# Designing a minibinder against SdpR

A tryptophan juts from the helical surface of SdpR, a transcriptional repressor from Pirellulaceae, offering a broad ring for a partner to cover. Here a 94-residue minibinder meets that surface, mainly through its helices 1, 2 and 4.

Target sequence (possibly one domain of the protein): MPPTSKSNDIFSAIAEPNRRGLVSLLARLGPMTVGAIVESTELSQPSVSKHLSVLFEVGVVSVDRQGKHRIYKLEAAKLKAVYDWSKSFESLWDHQLARIKTKAESRAFEARKNN

Starting binder: QSEEEELEFAKAFIDVFFEEIKDYSEEEKEQFSLAMLNTIAKWLEKASERKNYKMVYDILEYYKDKLSKSNLSPNLKEFAEIGADILRVYYLNQ

A model of the two together, with the target as the first chain:
């Protein structure tokens, strides 16, 4: 069970809207330089750099040097582990998920018959 | 055939999910949205094990489309969409 103060640090880091925006951008566009990120947001370069530093500190992003440029990328495995930790909520909703499954099975079956 | 049926089931599941949560409290929508992302992750894991990356893409795009059209709050939509994008990077860009 991984819920520790470090897990809270990751949750705290992505709770901030601008940092969530940076995560989303990196997920959509892949690895980017700070300059490219700045051009894709309404944030100043100092703000982007500070947010990236926070995300780097908790392991949500990593940085690689390619020549003179620093390339930031999303560490999806780290973030997925946080989402996997939250799947304890799935067991709380087992009955509701089972009901949805039954309705989805019925709906998918009827769609095949009508085609 | 079986994979076509699997995709149609996933789409139907996603449709029913968003229909069912319309009247949930905000807290219930948040918790159940996390449960839904975990359910999606299980489907993606199975598809990825078979190297069916088209199915990974198709499920995620269908989910994101329905999410954008749902009555979830903007903050919850953003959080769920980021979750879906993280899954896409994990299963498609590995």
């Amino acid at each position: 069970m991984p819920p520790t103060s470090k897990s809270n640090d990751i949750f705290s880091a992505i709770a901030e809207p601008n940092r969530r925006g940076l995560v989303s951008l990196l997920a959509r566009l892949g690895p980017m330089t700070v300059g490219a990120i700045v051009e894709s947001t309404e944030l100043s370069q100092p703000s982007v750099s500070k947010h990236l530093s926070v995300l780097f500190e908790v392991g949500v992003v990593s940085v690689d040097r390619q020549g003179k440029h620093r390339i930031y990328k999303l560490e999806a495995a780290k973030l997925k582990a946080v989402y996997d930790w939250s799947k304890s909520f799935e067991s709380l909703w087992d009955h509701q998920l089972a009901r949805i499954k039954t309705k989805a099975e019925s709906r998918a079956f009827e769609a095949r018959k009508n085609n | 055939q079986s994979e076509e049926e699997e995709l149609e089931f996933a789409k139907a599941f996603i449709d029913v999910f968003f229909e069912e949560i319309k009247d949930y409290s905000e807290e219930e929508k948040e918790q159940f949205s996390l449960a839904m992302l975990n359910t999606i992750a299980k489907w993606l894991e199975k598809a990825s094990e078979r190297k069916n990356y088209k199915m990974v893409y198709d499920i995620l795009e269908y989910y994101k489309d329905k999410l954008s059209k749902s009555n979830l709050s903007p903050n919850l939509k953003e959080f769920a969409e980021i979750g879906a994008d993280i899954l896409r990077v994990y299963y498609l860009n590995q």

Every structure and binding outcome here is computed rather than measured. Each mutant is built on the current lead, initially the starting binder, and compared with it. Mutations are always in the binder.

## p.Val16Gln + p.Ile86Val + p.Val89Met

These mutations are predicted to leave the binder about as potent as the current lead, which stays. Gln16 trades packing on target Arg107 for a hydrogen bond to it. On helix 4, Val86 exchanges target Tyr83 for Ala76, and the longer Met89 reaches target Leu74, with no net benefit.

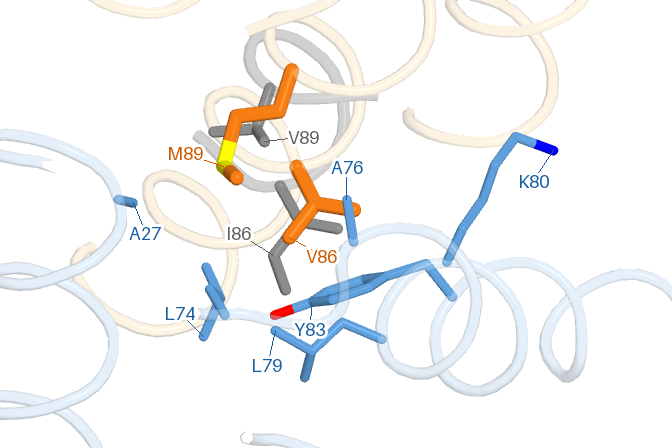
Close-up of p.Ile86Val + p.Val89Met near target Leu74, Ala76 and Tyr83, with old side chains gray, new ones orange and target residues blue. Throughout, dashed lines are the polar contacts of just the one model drawn; the description keeps to bonds found in a majority of the models.

## p.Phe32Glu

This mutant is predicted to perform worse than the current lead and is dropped. Phe32, on helix 2, packs against target Trp93, Gln96, Leu97 and Ile100, whereas the glutamate mutant cannot be placed reliably. Burying a carboxylate in this largely nonpolar patch is probably costly.

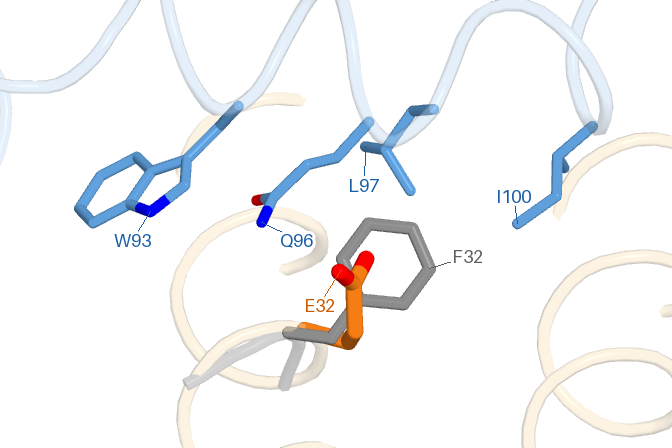
Position 32 in p.Phe32Glu, with target Trp93, Gln96, Leu97 and Ile100.

## p.Glu8Val + p.Leu34Phe + p.Tyr90Phe

Here is what these mutations do to computed affinity: very little, so the lead stands. Val8 settles on target Ala108, and Phe34 moves from target Tyr83 and Phe89 to Trp85. Phe90 keeps target Ala76 but releases Ala77 and Lys80. Gains and losses may cancel.

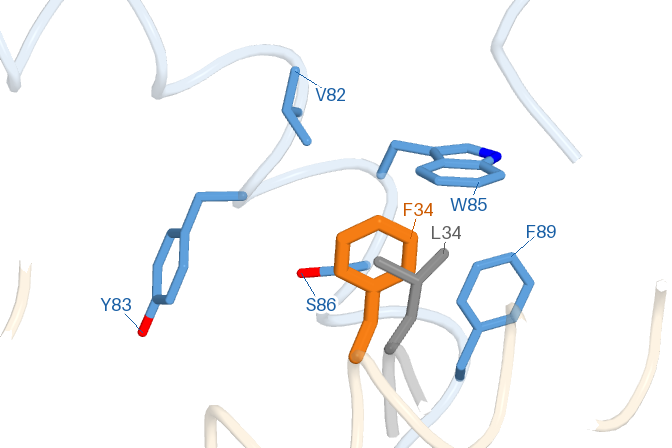
p.Leu34Phe among target Tyr83, Trp85 and Phe89.

## p.Leu34Ile + p.Asn38Gln + p.Leu87Gln

Against the current lead, this combination is predicted to give a poorer binder, and it is set aside. Gln38 hydrogen-bonds to target Ser86, which Asn38 only grazes. However, Ile34 loses target Tyr83, and Gln87 gives up leucine's packing on target Lys80. The lost nonpolar contact may outweigh the polar gain.

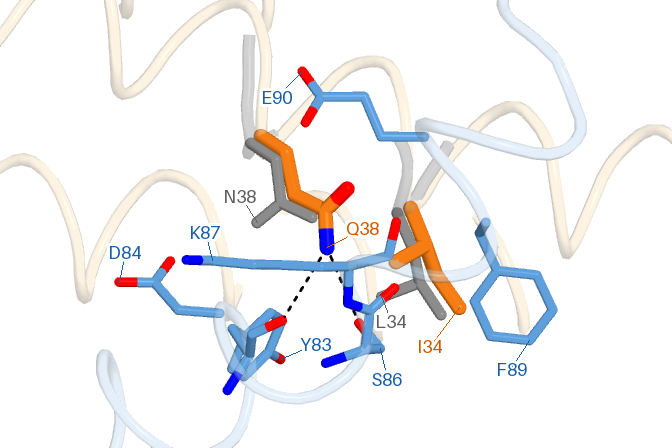
p.Leu34Ile + p.Asn38Gln beside target Tyr83, Ser86, Phe89 and Glu90.

## p.Phe13Trp + p.Asp15Arg + p.Glu19Asp

These mutations are predicted to make the binder far less potent, and the current lead stays. In the lead, Phe13 lies against target Leu97, Ile100, Lys101 and Ala104, while Glu19 forms a salt bridge with target Arg107, which Asp15 brushes. The mutant has no dependable placement. An oversized ring, a positive charge near Arg107 or a shortened acid could each be responsible.

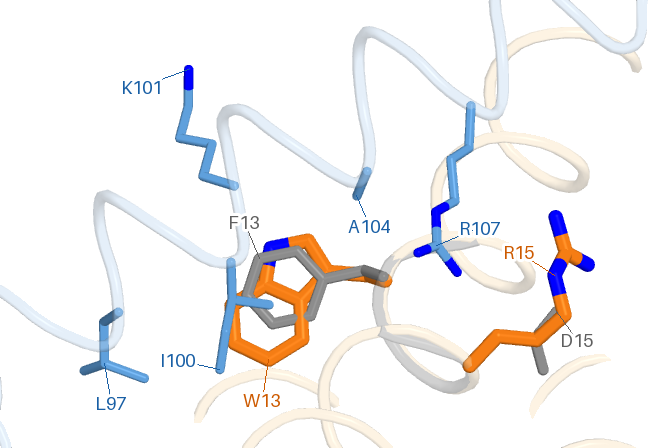
p.Phe13Trp + p.Asp15Arg facing target Ile100, Ala104 and Arg107.

## p.Phe79Leu

This mutant performs on par with the current lead in the prediction and is not kept. Phe79, on helix 4, packs on target Tyr83 and hydrogen-bonds to it through the backbone; Leu79 rests on target Arg20 instead. An aromatic ring seems dispensable here.

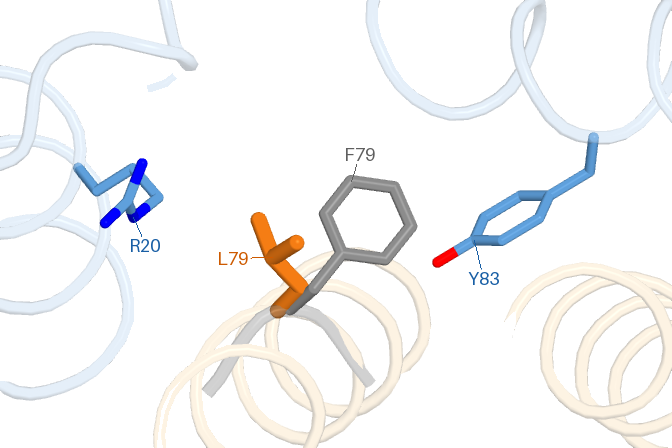
p.Phe79Leu with target Arg20 and Tyr83.

## p.Ile86Met

This mutation leaves predicted affinity about where it is, and the lead stands. Methionine keeps target Leu79 and reaches Leu74, but loses Lys80 and Tyr83. The site appears to accept different aliphatic shapes.

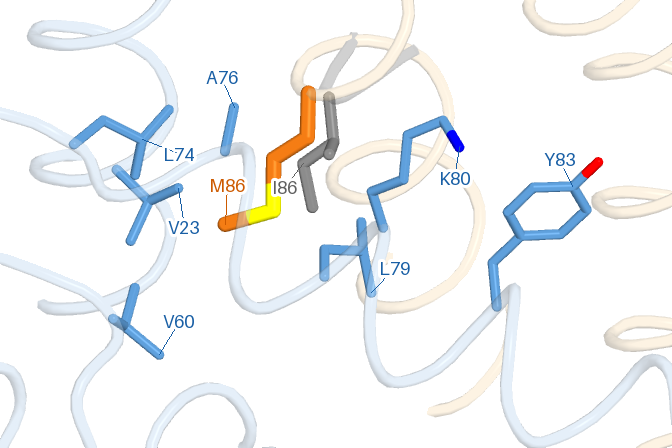
p.Ile86Met among target Leu74, Leu79, Lys80 and Tyr83.

## p.Phe32Met + p.Ala35Ile + p.Ile86Val

Against the current lead, these mutations are predicted to give a better binder, and all are carried forward. Ala35 scarcely reaches the target, but Ile35 packs on its Phe89, Glu90, Trp93 and Leu97. Met32 retains only target Trp93, and the binder's Gln31 gains a hydrogen bond to that tryptophan. Val86 sits on target Ala76 and Leu79.

Filling the space at position 35 is a plausible explanation, especially as Val86 has already appeared in a neutral mutant, but no mutation is isolated.

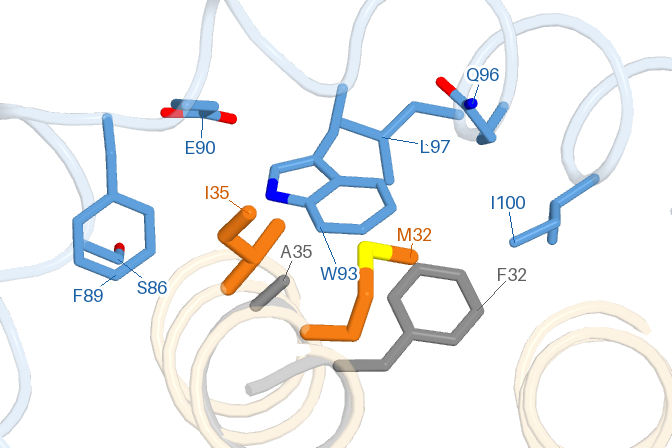
p.Phe32Met + p.Ala35Ile around target Phe89, Trp93 and Leu97.

## p.Glu28Trp + p.Leu34Val + p.Ile35Tyr

This set is expected to make the binder less potent, so the current lead stays. Trp28 packs on target Trp93 as the glutamate does, and Tyr35 keeps isoleucine's partners while hydrogen-bonding to the backbone of target Phe89. However, Val34 no longer packs on target Tyr83 or Phe89, and the binder's Tyr24 loses target Trp93. Crowding by the new rings or the smaller residue at 34 could explain the decline.

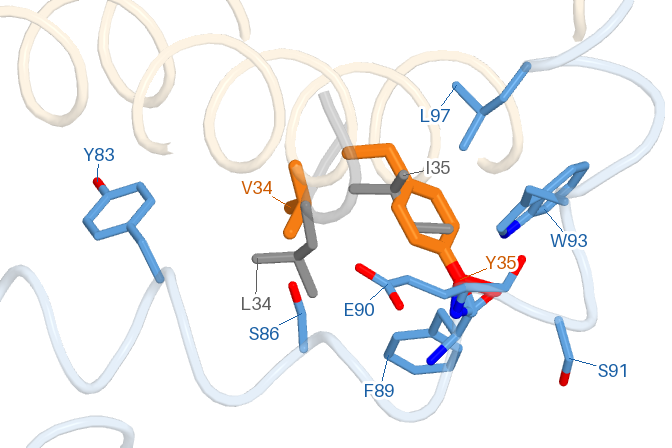
p.Leu34Val + p.Ile35Tyr near target Tyr83, Phe89 and Trp93.

## p.Phe13Tyr + p.Leu34Phe + p.Ile82Ala

This mutant is modelled as performing on par with the current lead and is not adopted. Tyr13 preserves phenylalanine's contacts, and Ala82 still touches target Arg20. Phe34 keeps target Tyr83 and Phe89 this time and adds Phe11, without an overall gain.

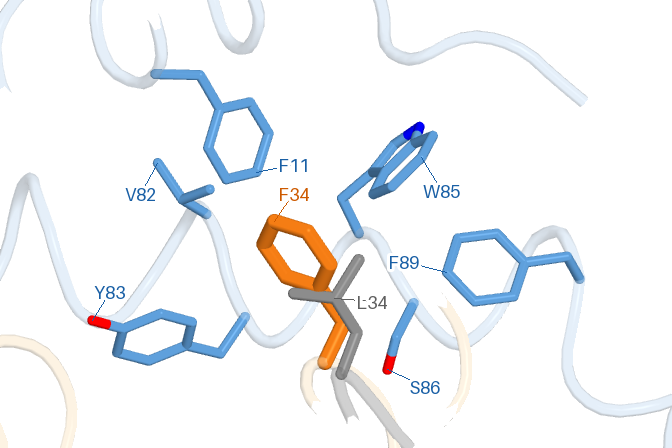
p.Leu34Phe with target Phe11, Tyr83 and Phe89.

## p.Glu20Pro + p.Asn38Tyr + p.Ile82Phe

The computed effect of these mutations on affinity is negligible, and the lead stands. Pro20 forfeits salt bridges to target Arg99 and Lys103. Meanwhile, Tyr38 packs on target Tyr83, Asp84, Lys87 and Glu90, and Phe82 extends beyond target Arg20 to Ile14 and Val23. Either the new packing compensates or those salt bridges contribute little.

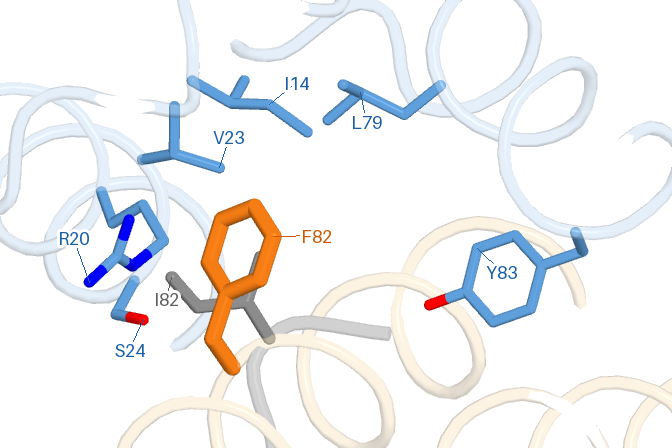
p.Ile82Phe beside target Ile14, Arg20 and Val23.

## p.Glu8Leu + p.Lys42Arg + p.Ile82Thr

This combination is predicted to give a better binder and becomes the current lead. Leu8 packs on target Arg112, whereas Glu8 only skims target Ala108. Arg42 forms a salt bridge with target Glu90, which Lys42 hardly reaches in the outgoing lead. Thr82 shifts from target Arg20 to Val23, and the binder's Asp85 gains a hydrogen bond to target Ser24. The changes lie on separate helices, and any could contribute.

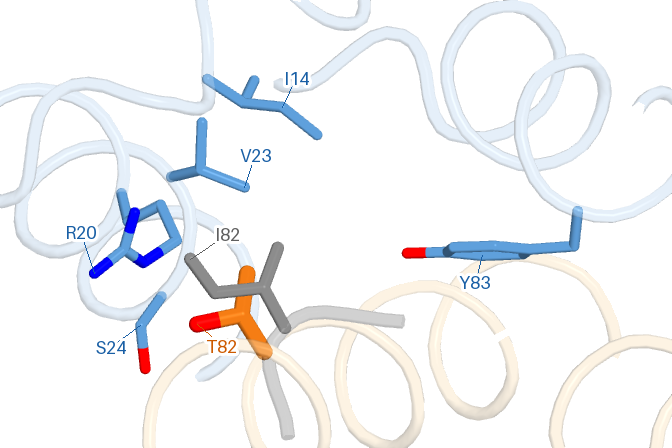
p.Ile82Thr near target Arg20, Val23 and Ser24.

## p.Asn38Gly

This mutation is predicted to render the binder more potent and is carried forward. Asn38 packs on target Tyr83, while glycine only grazes Tyr83 and Ser86. The binder's nearby Leu34 gains packing on target Ser86, although Gln31 loses target Phe89.

Glycine usually destabilizes a helix, but removing the side chain may let helix 2 seat more snugly. The neutral mutant containing Tyr38 shows that bulk can also be accommodated, so simple crowding is not the whole explanation.

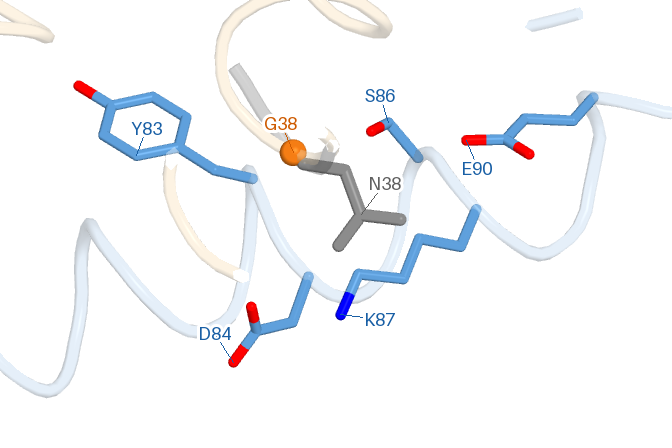
p.Asn38Gly opposite target Tyr83, Asp84 and Ser86.

## p.Leu34Val + p.Arg88Tyr + p.Tyr90His

This mutant is predicted to perform far worse than the current lead and is discarded. Val34 keeps target Phe89 but loses Tyr83 and Ser86, including a backbone hydrogen bond. Tyr88 does not replace arginine's hydrogen bond to the backbone of target Ala27, and His90 loses target Ala76.

Every mutant with valine or isoleucine at 34 has declined, suggesting that β-branching fits poorly there, though each carries other mutations too.

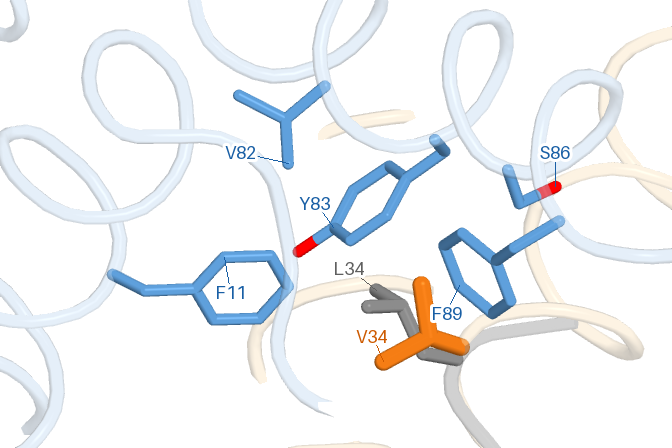
p.Leu34Val with target Tyr83, Ser86 and Phe89.

## p.Leu37Asn

Here is what this mutation does in the prediction: it lowers affinity, so the lead stays. Asn37 still touches target Tyr83, as leucine does, but the binder's Leu87 loses that ring. A polar amide is probably a poorer partner for it and may loosen the surrounding hydrophobic cluster.

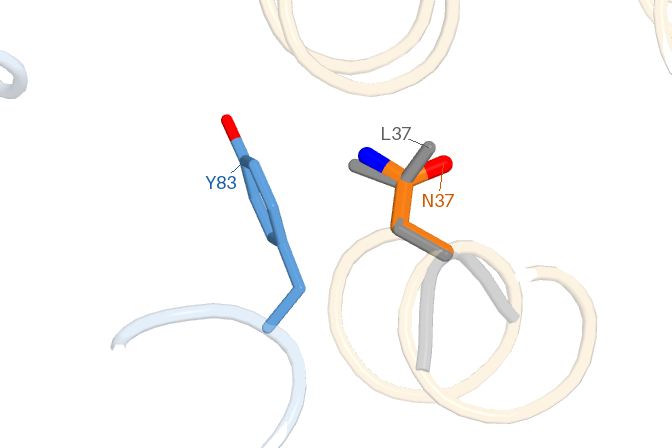
p.Leu37Asn against target Tyr83.

## p.Phe17Leu + p.Glu28Asp + p.Tyr90Trp

Against the current lead, these mutations are predicted to give a much poorer binder, and none is kept. Position 17 still only brushes target Ile100, Asp28 still touches target Trp93, and Trp90 retains target Ala76, Ala77 and Lys80. Elsewhere, the binder's Leu34 loses target Ser86 and its Val89 loses target Leu74. These modest shifts do not explain so large a drop.

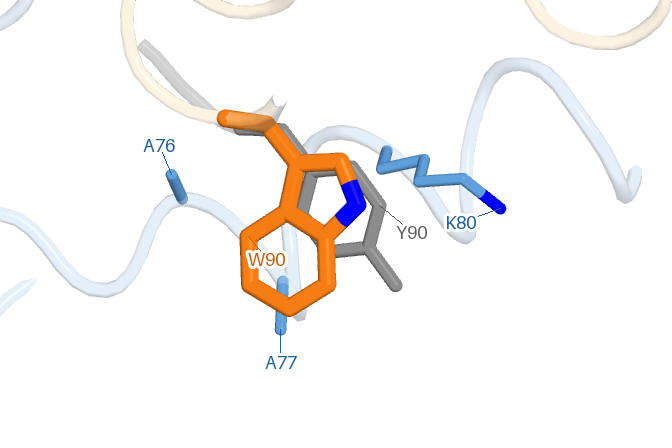
p.Tyr90Trp beside target Ala76, Ala77 and Lys80.

## p.Ala41Ser

This mutation is expected to make the binder more potent, and the mutant becomes the current lead. Ala41, on helix 2, makes only glancing contact with target Asp84, whereas serine hydrogen-bonds to it. The hydroxyl probably helps by giving the carboxylate a partner with little added bulk.

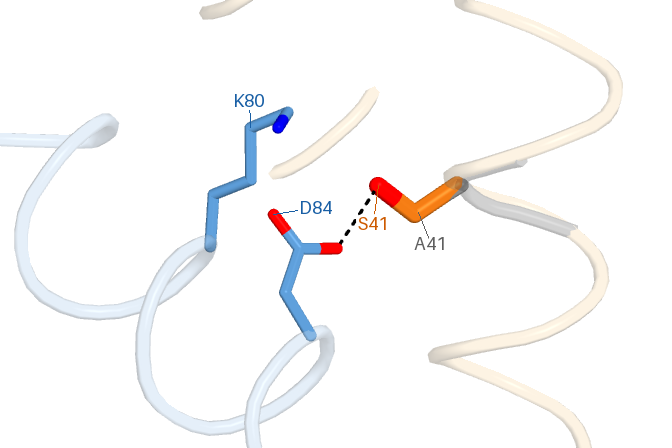
p.Ala41Ser with target Lys80 and Asp84.

## p.Ala12Phe

This mutant performs on par with the current lead in the model and is not retained. The ring keeps alanine's contacts with target Ala104 and Ala108 and adds Arg107 and Ala111, while the binder's Leu8 moves from target Arg112 to Ala108. Covering more surface here brings no evident reward.

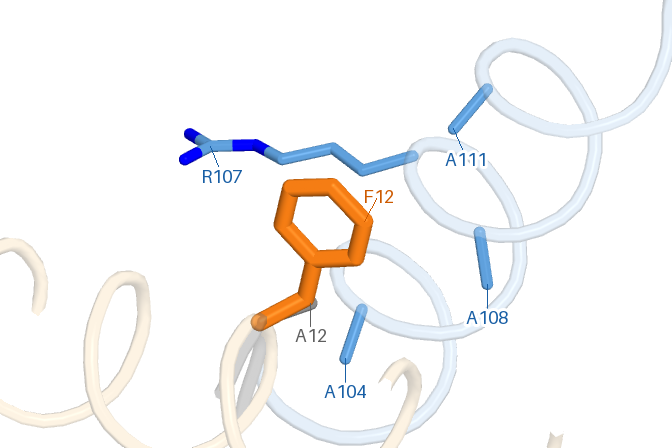
p.Ala12Phe along target Ala104, Arg107, Ala108 and Ala111.

## p.Val16Ala

This mutation leaves predicted affinity essentially unchanged, so the lead stands. Ala16 keeps target Ile100 but releases Lys103 and Arg107, while the binder's Phe17 moves onto target Ile100. Like the earlier glutamine, alanine suggests that this helix 1 position is forgiving.

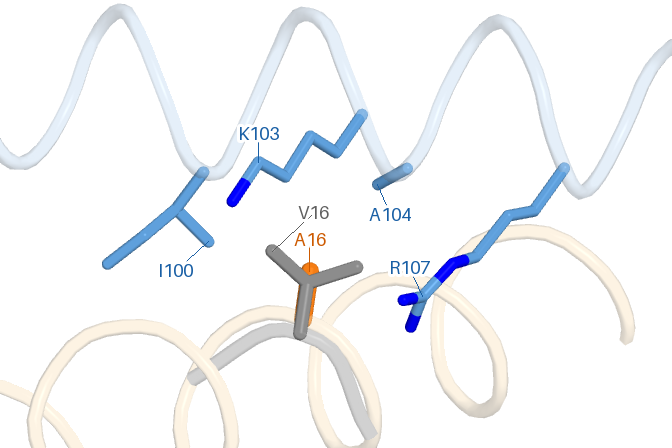
p.Val16Ala near target Ile100, Lys103 and Arg107.

## The final design

The best design carries p.Glu8Leu + p.Phe32Met + p.Ala35Ile + p.Asn38Gly + p.Ala41Ser + p.Lys42Arg + p.Ile82Thr + p.Ile86Val. It is predicted to bind far better than the starting binder, with a confidently modelled interface.

Final binder: QSEEEELLFAKAFIDVFFEEIKDYSEEEKEQMSLIMLGTISRWLEKASERKNYKMVYDILEYYKDKLSKSNLSPNLKEFAETGADVLRVYYLNQ

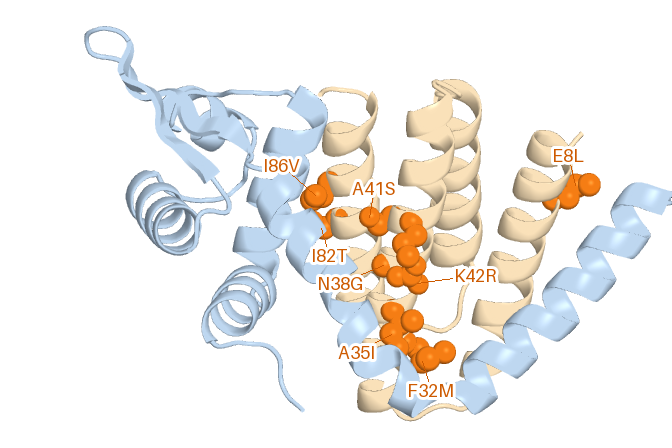
The whole final complex, with the target pale blue, the binder pale orange and side chains that differ from the start as orange spheres.

## What this target wants from a binder

The predictions favor nonpolar cover for the target's aromatic residues, supplied largely by binder helix 2. Met32 and Ile35 meet target Trp93, Leu34 spans target Tyr83 and Phe89, and Leu37 also rests on Tyr83. Along the same helix, the models prefer glycine at 38 and a small hydrogen-bond donor at 41 for target Asp84; these are the gains traceable to single mutations. Arg42, paired with target Glu90, belongs to a favorable combination.

On helix 1, the favored design lays Phe9 and Phe13 around target Lys101 and Ala104, and its glutamates face target Arg99, Lys103, Arg107 and Arg112. On helix 4, aliphatic residues at 86, 87 and 89, together with Tyr90, cover the target from Leu74 to Tyr83, while Arg88 bonds to the backbone of target Ala27. Binder positions 12, 16, 79, 82 and 86 tolerate some variety.

The predictions most directly disfavor an acid at binder position 32 and a polar amide at 37. Evidence from combined mutations also advises caution with β-branching at 34, tryptophan at 13, histidine or tryptophan at 90, and replacing Leu87 or Arg88. Extra bulk or extra contacts do not reliably improve predicted binding.